# A nanobody against bacterial ribosomal protein S23

The target was a bacterial protein annotated as 30S ribosomal protein S23, or possibly one domain of it. The site was a mostly helical surface that included the start of the chain.

Target sequence: MELTKTIYAITEKFPKNETFGLSSQIQRAMVSVPSNIAEGALRQYKKEFLQFLHLARGSLGEVITQLEVAKELKYIDEETTISIGNKLEELMKMINGTIASLRKNHDLR

Starting nanobody: QVQLVESGGGLVQAGGSLRLSCAASGSIKRAIIIGWYRQAPGKQRELVAAIIFELLTYYADSVKGRFTLSRDNAKNTVYLQMNSLKPEDTAVYYCNVGDDFSYWGQGTQVTVSS

Predicted complex (target, then binder):
Amino acid sequence: MELTKTIYAITEKFPKNETFGLSSQIQRAMVSVPSNIAEGALRQYKKEFLQFLHLARGSLGEVITQLEVAKELKYIDEETTISIGNKLEELMKMINGTIASLRKNHDLR
Amino acid sequence: QVQLVESGGGLVQAGGSLRLSCAASGSIKRAIIIGWYRQAPGKQRELVAAIIFELLTYYADSVKGRFTLSRDNAKNTVYLQMNSLKPEDTAVYYCNVGDDFSYWGQGTQVTVSS
């Protein structure tokens, strides 16, 4: 399942008082991840791609943190939290790997 | 280097559907981004839809809900299903796997008449 769809499905089940609170915040942060990667991949310079990768990584970190808050508030169960957490960690590893690969080429231009 | 061949374009009336194919000569499994791009005459190329890190899908706002990406890893092929086509979707459509944006093939022409 595509991660953004999964995050929407999870957050749509949060209490109604969170529709414009935690649910909306997680959803916006999650959508920003692919948007930043796609924007960076179209740029002419690898330095710009690195900047967008860092933005995507920051947004992903926000999603992870906010899901942990949702777990503490009992909005999602432990099994669901572990399942989505593993997929988000996989994505984080891929972003970090791409950043590291681009930096090892000291001729970034 | 992965070679890419786009196909599936054509002439269609507004409201119609087309399915584009992008066949790759090698594995596309680990590409950072696999995407469809389009360029209308006199305009800059824009990203239409992409699969990112095999985990995320991106769609431009102008095509959300109408276009669907899919892939067949066994055939090393990416598909773009285009439904509810509009005259504004008229363009040459290109596929790229995000490795080298200096190379663009011939693309496949999509023409949507009203």
């Amino acid at each position: 399942m595509e991660l953004t769809k999964t995050i929407y499905a999870i957050t749509e089940k949060f209490p109604k008082n969170e529709t414009f609170g935690l649910s909306s915040q997680i959803q916006r942060a999650m959508v920003s991840v692919p948007s930043n990667i796609a924007e960076g991949a179209l740029r002419q310079y690898k330095k710009e791609f690195l900047q967008f990768l860092h933005l995507a990584r920051g947004s992903l970190g926000e999603v992870i943190t906010q899901l942990e808050v949702a777990k503490e508030l009992k909005y999602i169960d432990e099994e669901t939290t572990i399942s989505i957490g593993n997929k988000l960690e996989e994505l984080m590893k891929m972003i970090n790997g791409t950043i590291a690969s681009l930096r090892k080429n000291h001729d970034l231009r | 280097q992965v070679q890419l061949v786009e196909s599936g374009g054509g002439l269609v009336q507004a409201g119609g559907s087309l399915r584009l194919s992008c066949a790759a000569s090698g594995s596309i499994k680990r590409a950072i981004i696999i995407g469809w791009y389009r360029q209308a005459p006199g305009k800059q190329r824009e990203l239409v839809a992409a699969i990112i890190f095999e985990l995320l899908t991106y769609y431009a706002d102008s095509v959300k809900g109408r276009f669907t990406l899919s892939r067949d890893n066994a055939k090393n092929t990416v598909y773009l299903q285009m439904n509810s086509l509009k005259p504004e979707d008229t363009a040459v459509y290109y596929c790229n796997v995000g490795d080298d944006f200096s190379y663009w093939g011939q693309g496949t022409q999509v023409t949507v008449s009203s």

Residues are numbered sequentially along each chain, not by an antibody scheme. All structures and binding outcomes here were computed, not measured. Each trial was compared with the reference, the best design up to that point, and its mutations were discarded unless stated otherwise.

## CDR2 and its neighbours on the helical face

The first trial, F53Y, altered a binder ring that lay against target Ile37, Leu91, Met94 and Ile95. It was predicted to be harmless. Tyrosine kept those contacts and added a hydrogen bond to target Thr98, which may only have repaid the cost of taking its hydroxyl out of water.

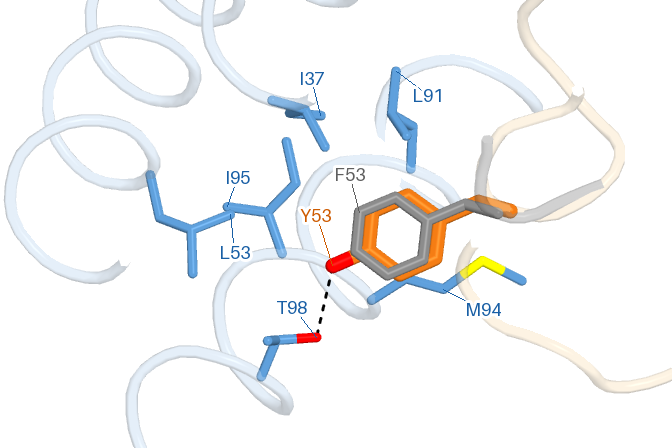
F53Y near target Ile37, Leu91, Met94, Ile95 and Thr98, with the old side chain gray, the new one orange and target residues blue. Only one of the repeated predictions is pictured each time, with dashes for its possible hydrogen bonds; a bond that most other predictions lack is treated as absent in the text.

Trial 2 combined I52W, L55R and L56Y. Binder Ile52 had touched target Pro34 and Ile37; Leu55, target Glu90 and Leu91, with a backbone hydrogen bond to Leu3; and Leu56, target Leu3, Pro34 and Leu91. Predicted affinity decreased sharply, and no reliable binding arrangement emerged. The larger rings may have crowded the interface, though neither was tested alone.

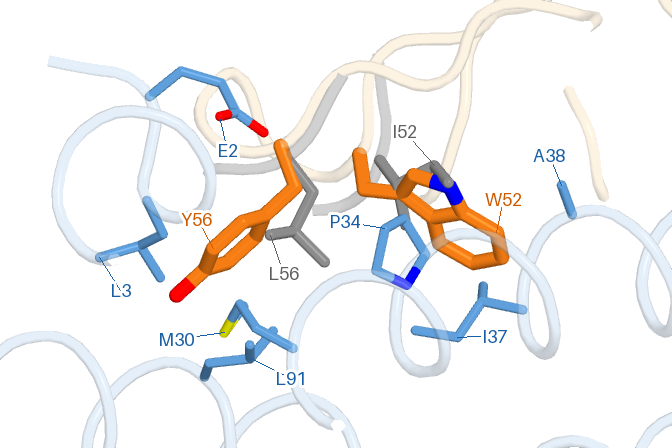
L56Y and I52W laid onto the earlier pose, near target Leu3, Pro34, Ile37 and Leu91.

I33T replaced a CDR1 residue resting on target Ala41 and was predicted to impair binding. Threonine still reached Ala41, but binder Phe101 lost it, and binder Leu55 lost its backbone bond to target Leu3. A smaller, more polar residue perhaps supported the neighbouring loops less well.

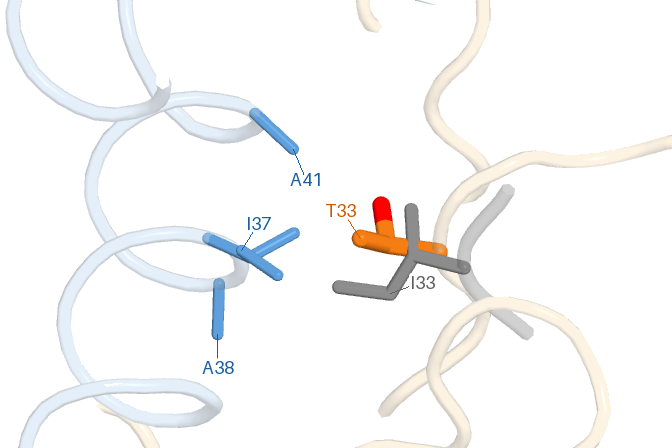
I33T beside target Ile37, Ala38 and Ala41.

Trial 4 replaced aromatic residues through F53I, Y58Q and F101L. Binder Phe53 had occupied the patch around target Ile37 and Leu91, Tyr58 had covered target Ser35 and Ala38, and Phe101 had met target Ala41. The variant was predicted to bind worse. The nanobody shifted: its Ile53 retained only target Met94 and its Gln58 merely grazed Ala38, although its Leu101 added Phe49. Lost ring surface was a plausible cause, but no single mutation could be blamed.

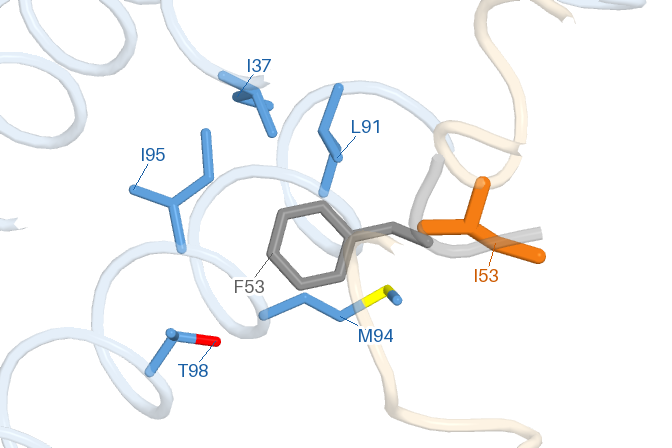
F53I among target Ile37, Leu91, Met94 and Ile95.

## CDR2 beside the target's N-terminus

L55A shortened the binder side chain lying on target Glu90 and Leu91, and predicted affinity stayed about the same. Alanine gave up both contacts but touched target Leu3 and kept the backbone bond to it, suggesting that the main chain mattered more here.

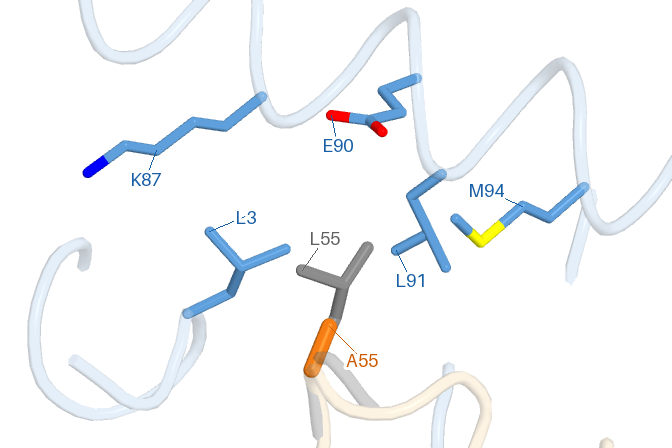
L55A near target Leu3, Glu90 and Leu91.

I52S put a small polar residue where isoleucine had met target Pro34 and Ile37. It was predicted to be very harmful, and the complex could not be placed with confidence. Serine probably left this nonpolar patch uncovered.

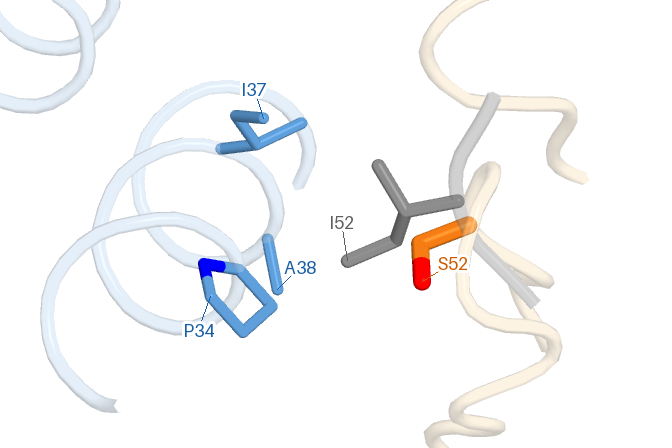
I52S facing target Pro34, Ile37 and Ala38.

Trial 7 joined L55M, L56R and Y58K. The binder's leucines had shared target Leu91 and Leu3, while its tyrosine lay over Ser35 and Ala38. Predicted affinity decreased. In a shifted pose, binder Met55 made its backbone bond to target Thr4 instead of Leu3, Arg56 kept only target Pro34, and Phe53 left target Ile37 and Ile95. The new charges may have suited this largely nonpolar surface poorly.

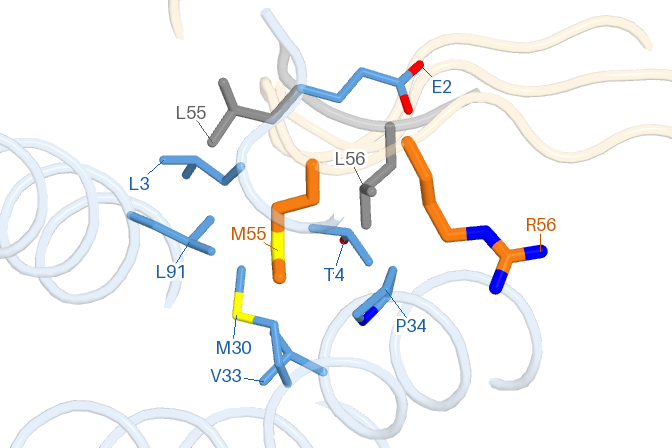
L55M and L56R, with the old binder laid onto the new pose, near target Leu3, Thr4, Pro34 and Leu91.

L55R, now alone, placed a positive charge where leucine had touched target Glu90 and Leu91. The mutation was predicted to be harmless. Arginine formed a salt bridge with Glu90, lay against target Leu3 and Met94, and preserved the backbone bond. Competition from water may have left the ion pair worth little.

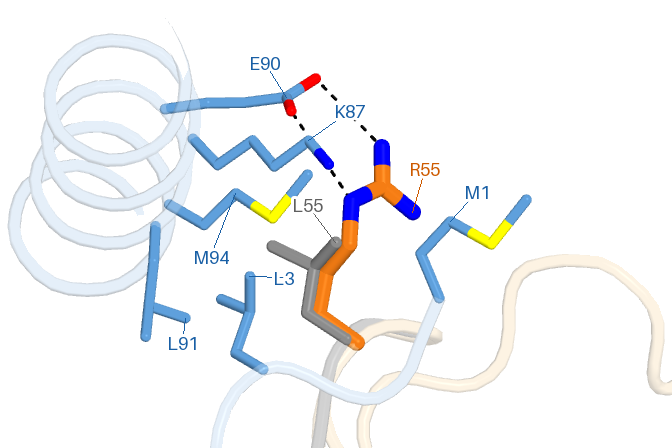
L55R near target Leu3, Glu90 and Met94.

With L55F, a ring replaced the same leucine over target Glu90 and Leu91, and the design was predicted to bind worse. Phenylalanine contacted target Leu91 and Met94, but the backbone bond to Leu3 disappeared and binder Tyr58 left target Ala38. The rigid ring seemingly displaced the loop, and new framework contacts did not compensate.

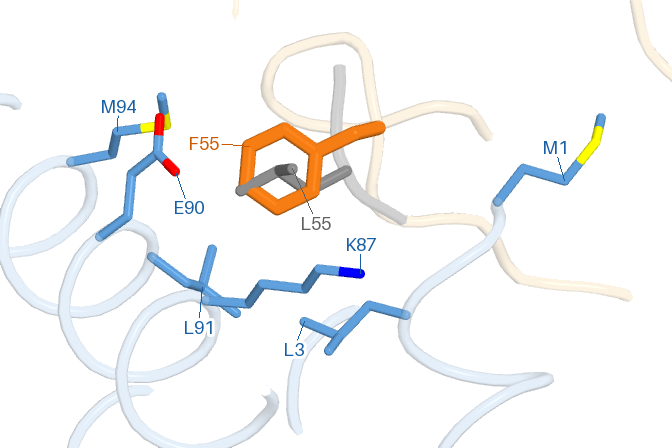
L55F near target Leu3, Leu91 and Met94.

## CDR3 around target Ala41

F101W enlarged the binder ring on target Ala41, with no clear change in predicted affinity. Tryptophan kept the contact and hydrogen-bonded to the Ala41 backbone, which suggested that this position was peripheral.

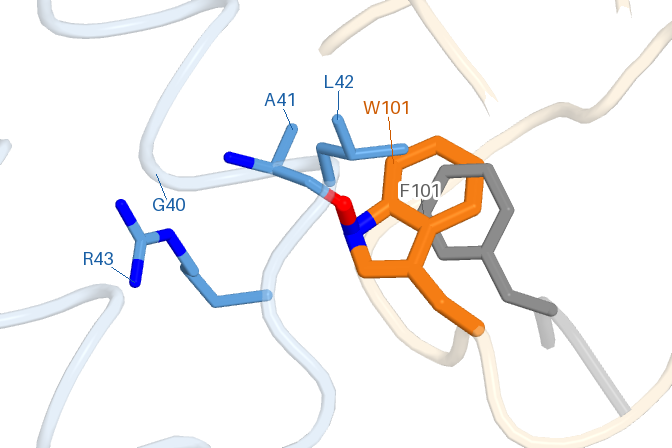
F101W beside target Gly40, Ala41 and Leu42.

G98K added a side chain where the binder's glycine had made no lasting target contact. It was predicted to improve binding and became the reference. Lysine lay against target Ala41 and Phe49, while binder Phe101 lost Ala41. No salt bridge appeared, so the gain probably came from the hydrocarbon part of lysine covering nonpolar surface.

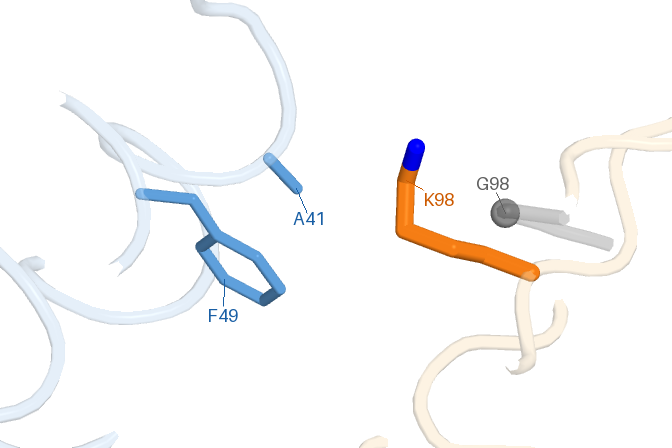
G98K beside target Ala41 and Phe49.

## CDR2 over target Leu3, Pro34 and Leu91

In the new reference, binder Leu55 touched target Leu3, Glu90, Leu91 and Met94. L55V was predicted to leave binding essentially unchanged. Valine kept only Leu3, backbone bond included, again implying that the wider packing was dispensable.

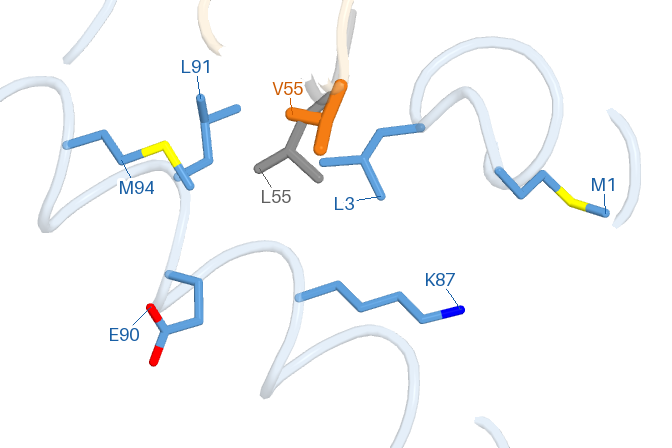
L55V near target Leu3, Glu90, Leu91 and Met94.

L55Y put tyrosine into that same set of contacts and was predicted to be harmful. The ring touched target Leu3 and Met94 and hydrogen-bonded to the Leu91 backbone. As with phenylalanine, however, the backbone bond to Leu3 and binder Tyr58's contact with target Ala38 were lost, pointing to aromatic bulk as the difficulty.

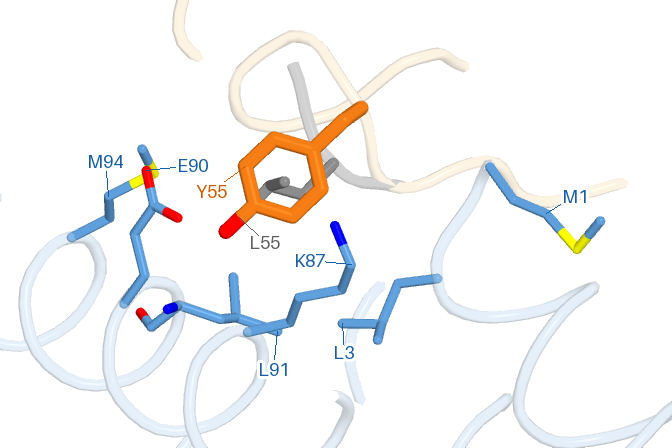
L55Y near target Leu3, Leu91 and Met94.

L56M changed the binder leucine lying among target Leu3, Pro34 and Leu91. Predicted affinity held steady. Methionine traded Leu3 for target Met30 and Val33, apparently exchanging one adequate nonpolar fit for another.

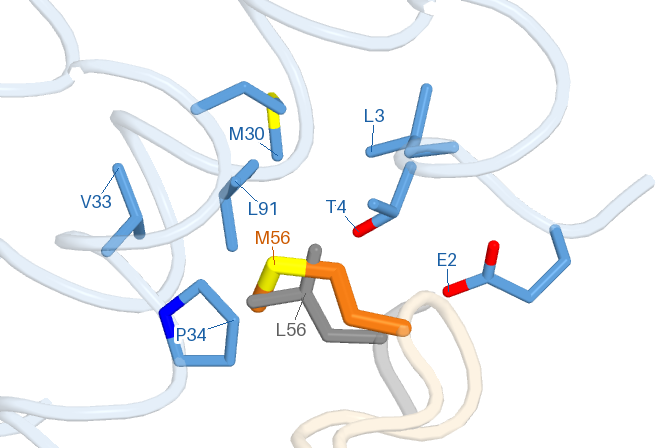
L56M among target Leu3, Met30, Val33, Pro34 and Leu91.

I52L moved the branch point of the side chain on target Pro34 and Ile37. Predicted affinity increased, and the mutation joined G98K in the reference. Leucine kept the same partners, while binder Phe53 gained target Leu53 and binder Lys98 lost target Ala41. The altered shape may have let the neighbouring ring settle more deeply.

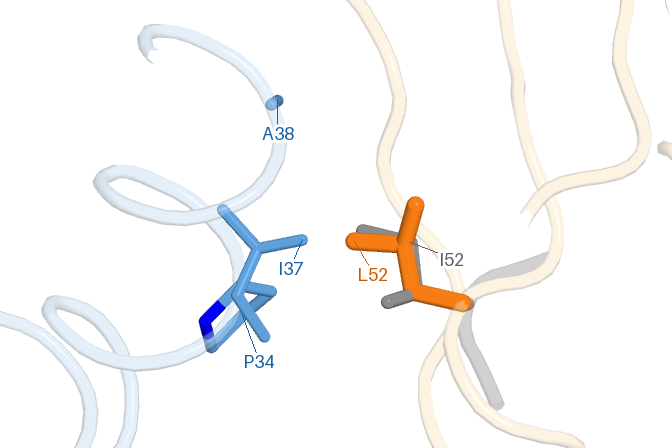
I52L facing target Pro34, Ile37 and Ala38.

## Target Glu2 and the adjoining loops

Trial 16 combined I33L, T57I and D99Y. Binder Ile33 had only brushed target Ala41 and Phe49, Thr57 had touched target Glu2 and bonded to it through the backbone, and Asp99 had no persistent partner. The combination was predicted to be helpful and was carried forward whole. Binder Leu33 still grazed Ala41, Ile57 kept the Glu2 interactions, Tyr99 found no steady contact, and Ile32 gained target Thr98. These small differences neither explained the gain nor singled out a mutation.

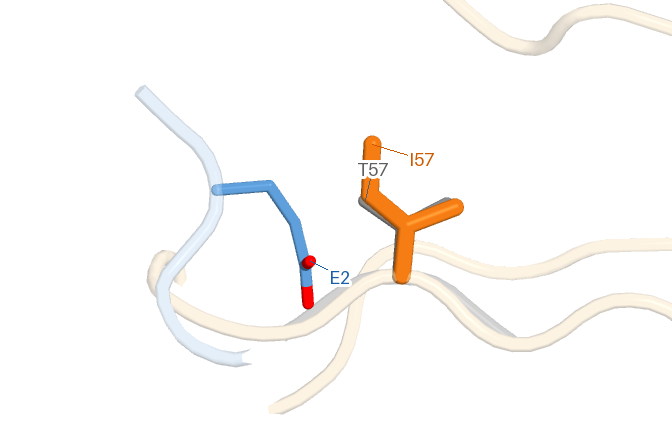
T57I beside target Glu2.

L52N, L55G and L56P together replaced the binder leucines covering target Pro34, Ile37, Leu3 and Leu91. The variant was predicted to bind far worse and gave no trustworthy pose. Asparagine probably repeated the problem of serine at binder position 52, while flexible glycine and restrictive proline could also have disturbed the loop.

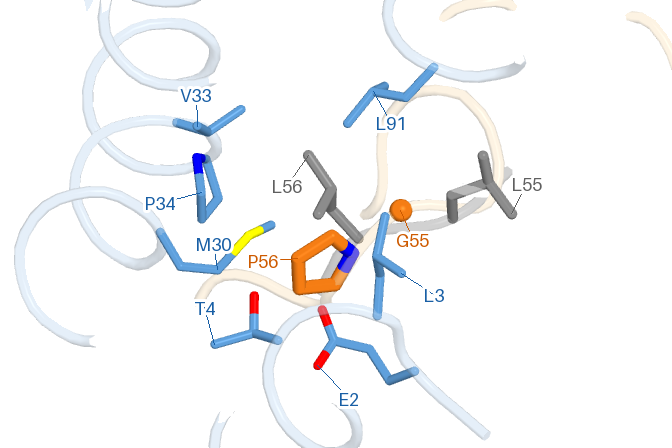
L55G and L56P laid onto the earlier pose, near target Leu3, Pro34 and Leu91.

I57N made polar the binder residue that touched and backbone-bonded to target Glu2. It was predicted to be harmless. Asparagine kept the contact without the bond, so neither that bond nor a nonpolar side chain appeared essential.

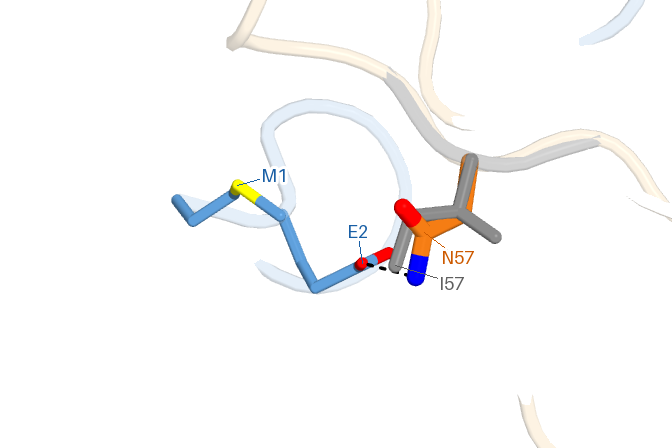
I57N beside target Met1 and Glu2.

## What the target favors

The best design carried I33L, I52L, T57I, G98K and D99Y. It was predicted to bind far better than the start, with a confidently modelled interface.

Final nanobody: QVQLVESGGGLVQAGGSLRLSCAASGSIKRAILIGWYRQAPGKQRELVAAILFELLIYYADSVKGRFTLSRDNAKNTVYLQMNSLKPEDTAVYYCNVKYDFSYWGQGTQVTVSS

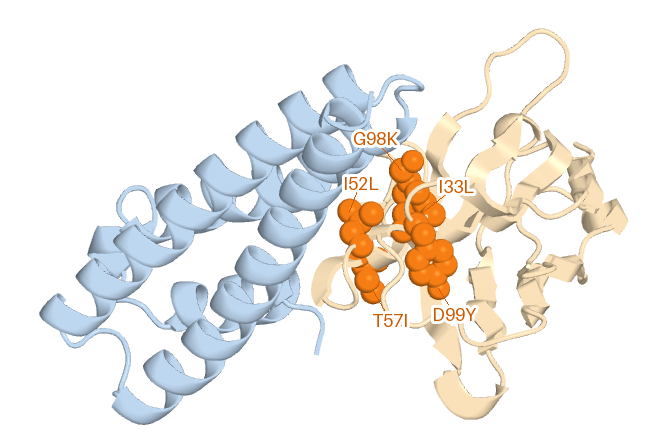
The final complex, with the target pale blue, the binder pale orange and the changed side chains as orange spheres.

The predictions favored a nonpolar CDR2 core. Binder position 52 wanted an aliphatic side chain on target Pro34 and Ile37, preferably leucine. Position 53 suited phenylalanine or tyrosine against target Ile37, Leu91, Met94 and Ile95, and position 56 accepted leucine or methionine. Binder position 55 tolerated small, aliphatic or flexible charged side chains that preserved its backbone bond to target Leu3.

Around this core, the predictions favored lysine at binder position 98 reaching target Phe49, and isoleucine or leucine at position 33. Binder Tyr37 and Leu47 covered target Leu42, and Tyr58 covered Ala38, though none was mutated alone. Binder positions 57 and 101 allowed some variation. The changes to avoid were small polar residues at 52, threonine at 33, aromatic rings at 55 and, less certainly, charges at 56 and 58. Extra hydrogen bonds or a salt bridge brought no predicted gain by themselves.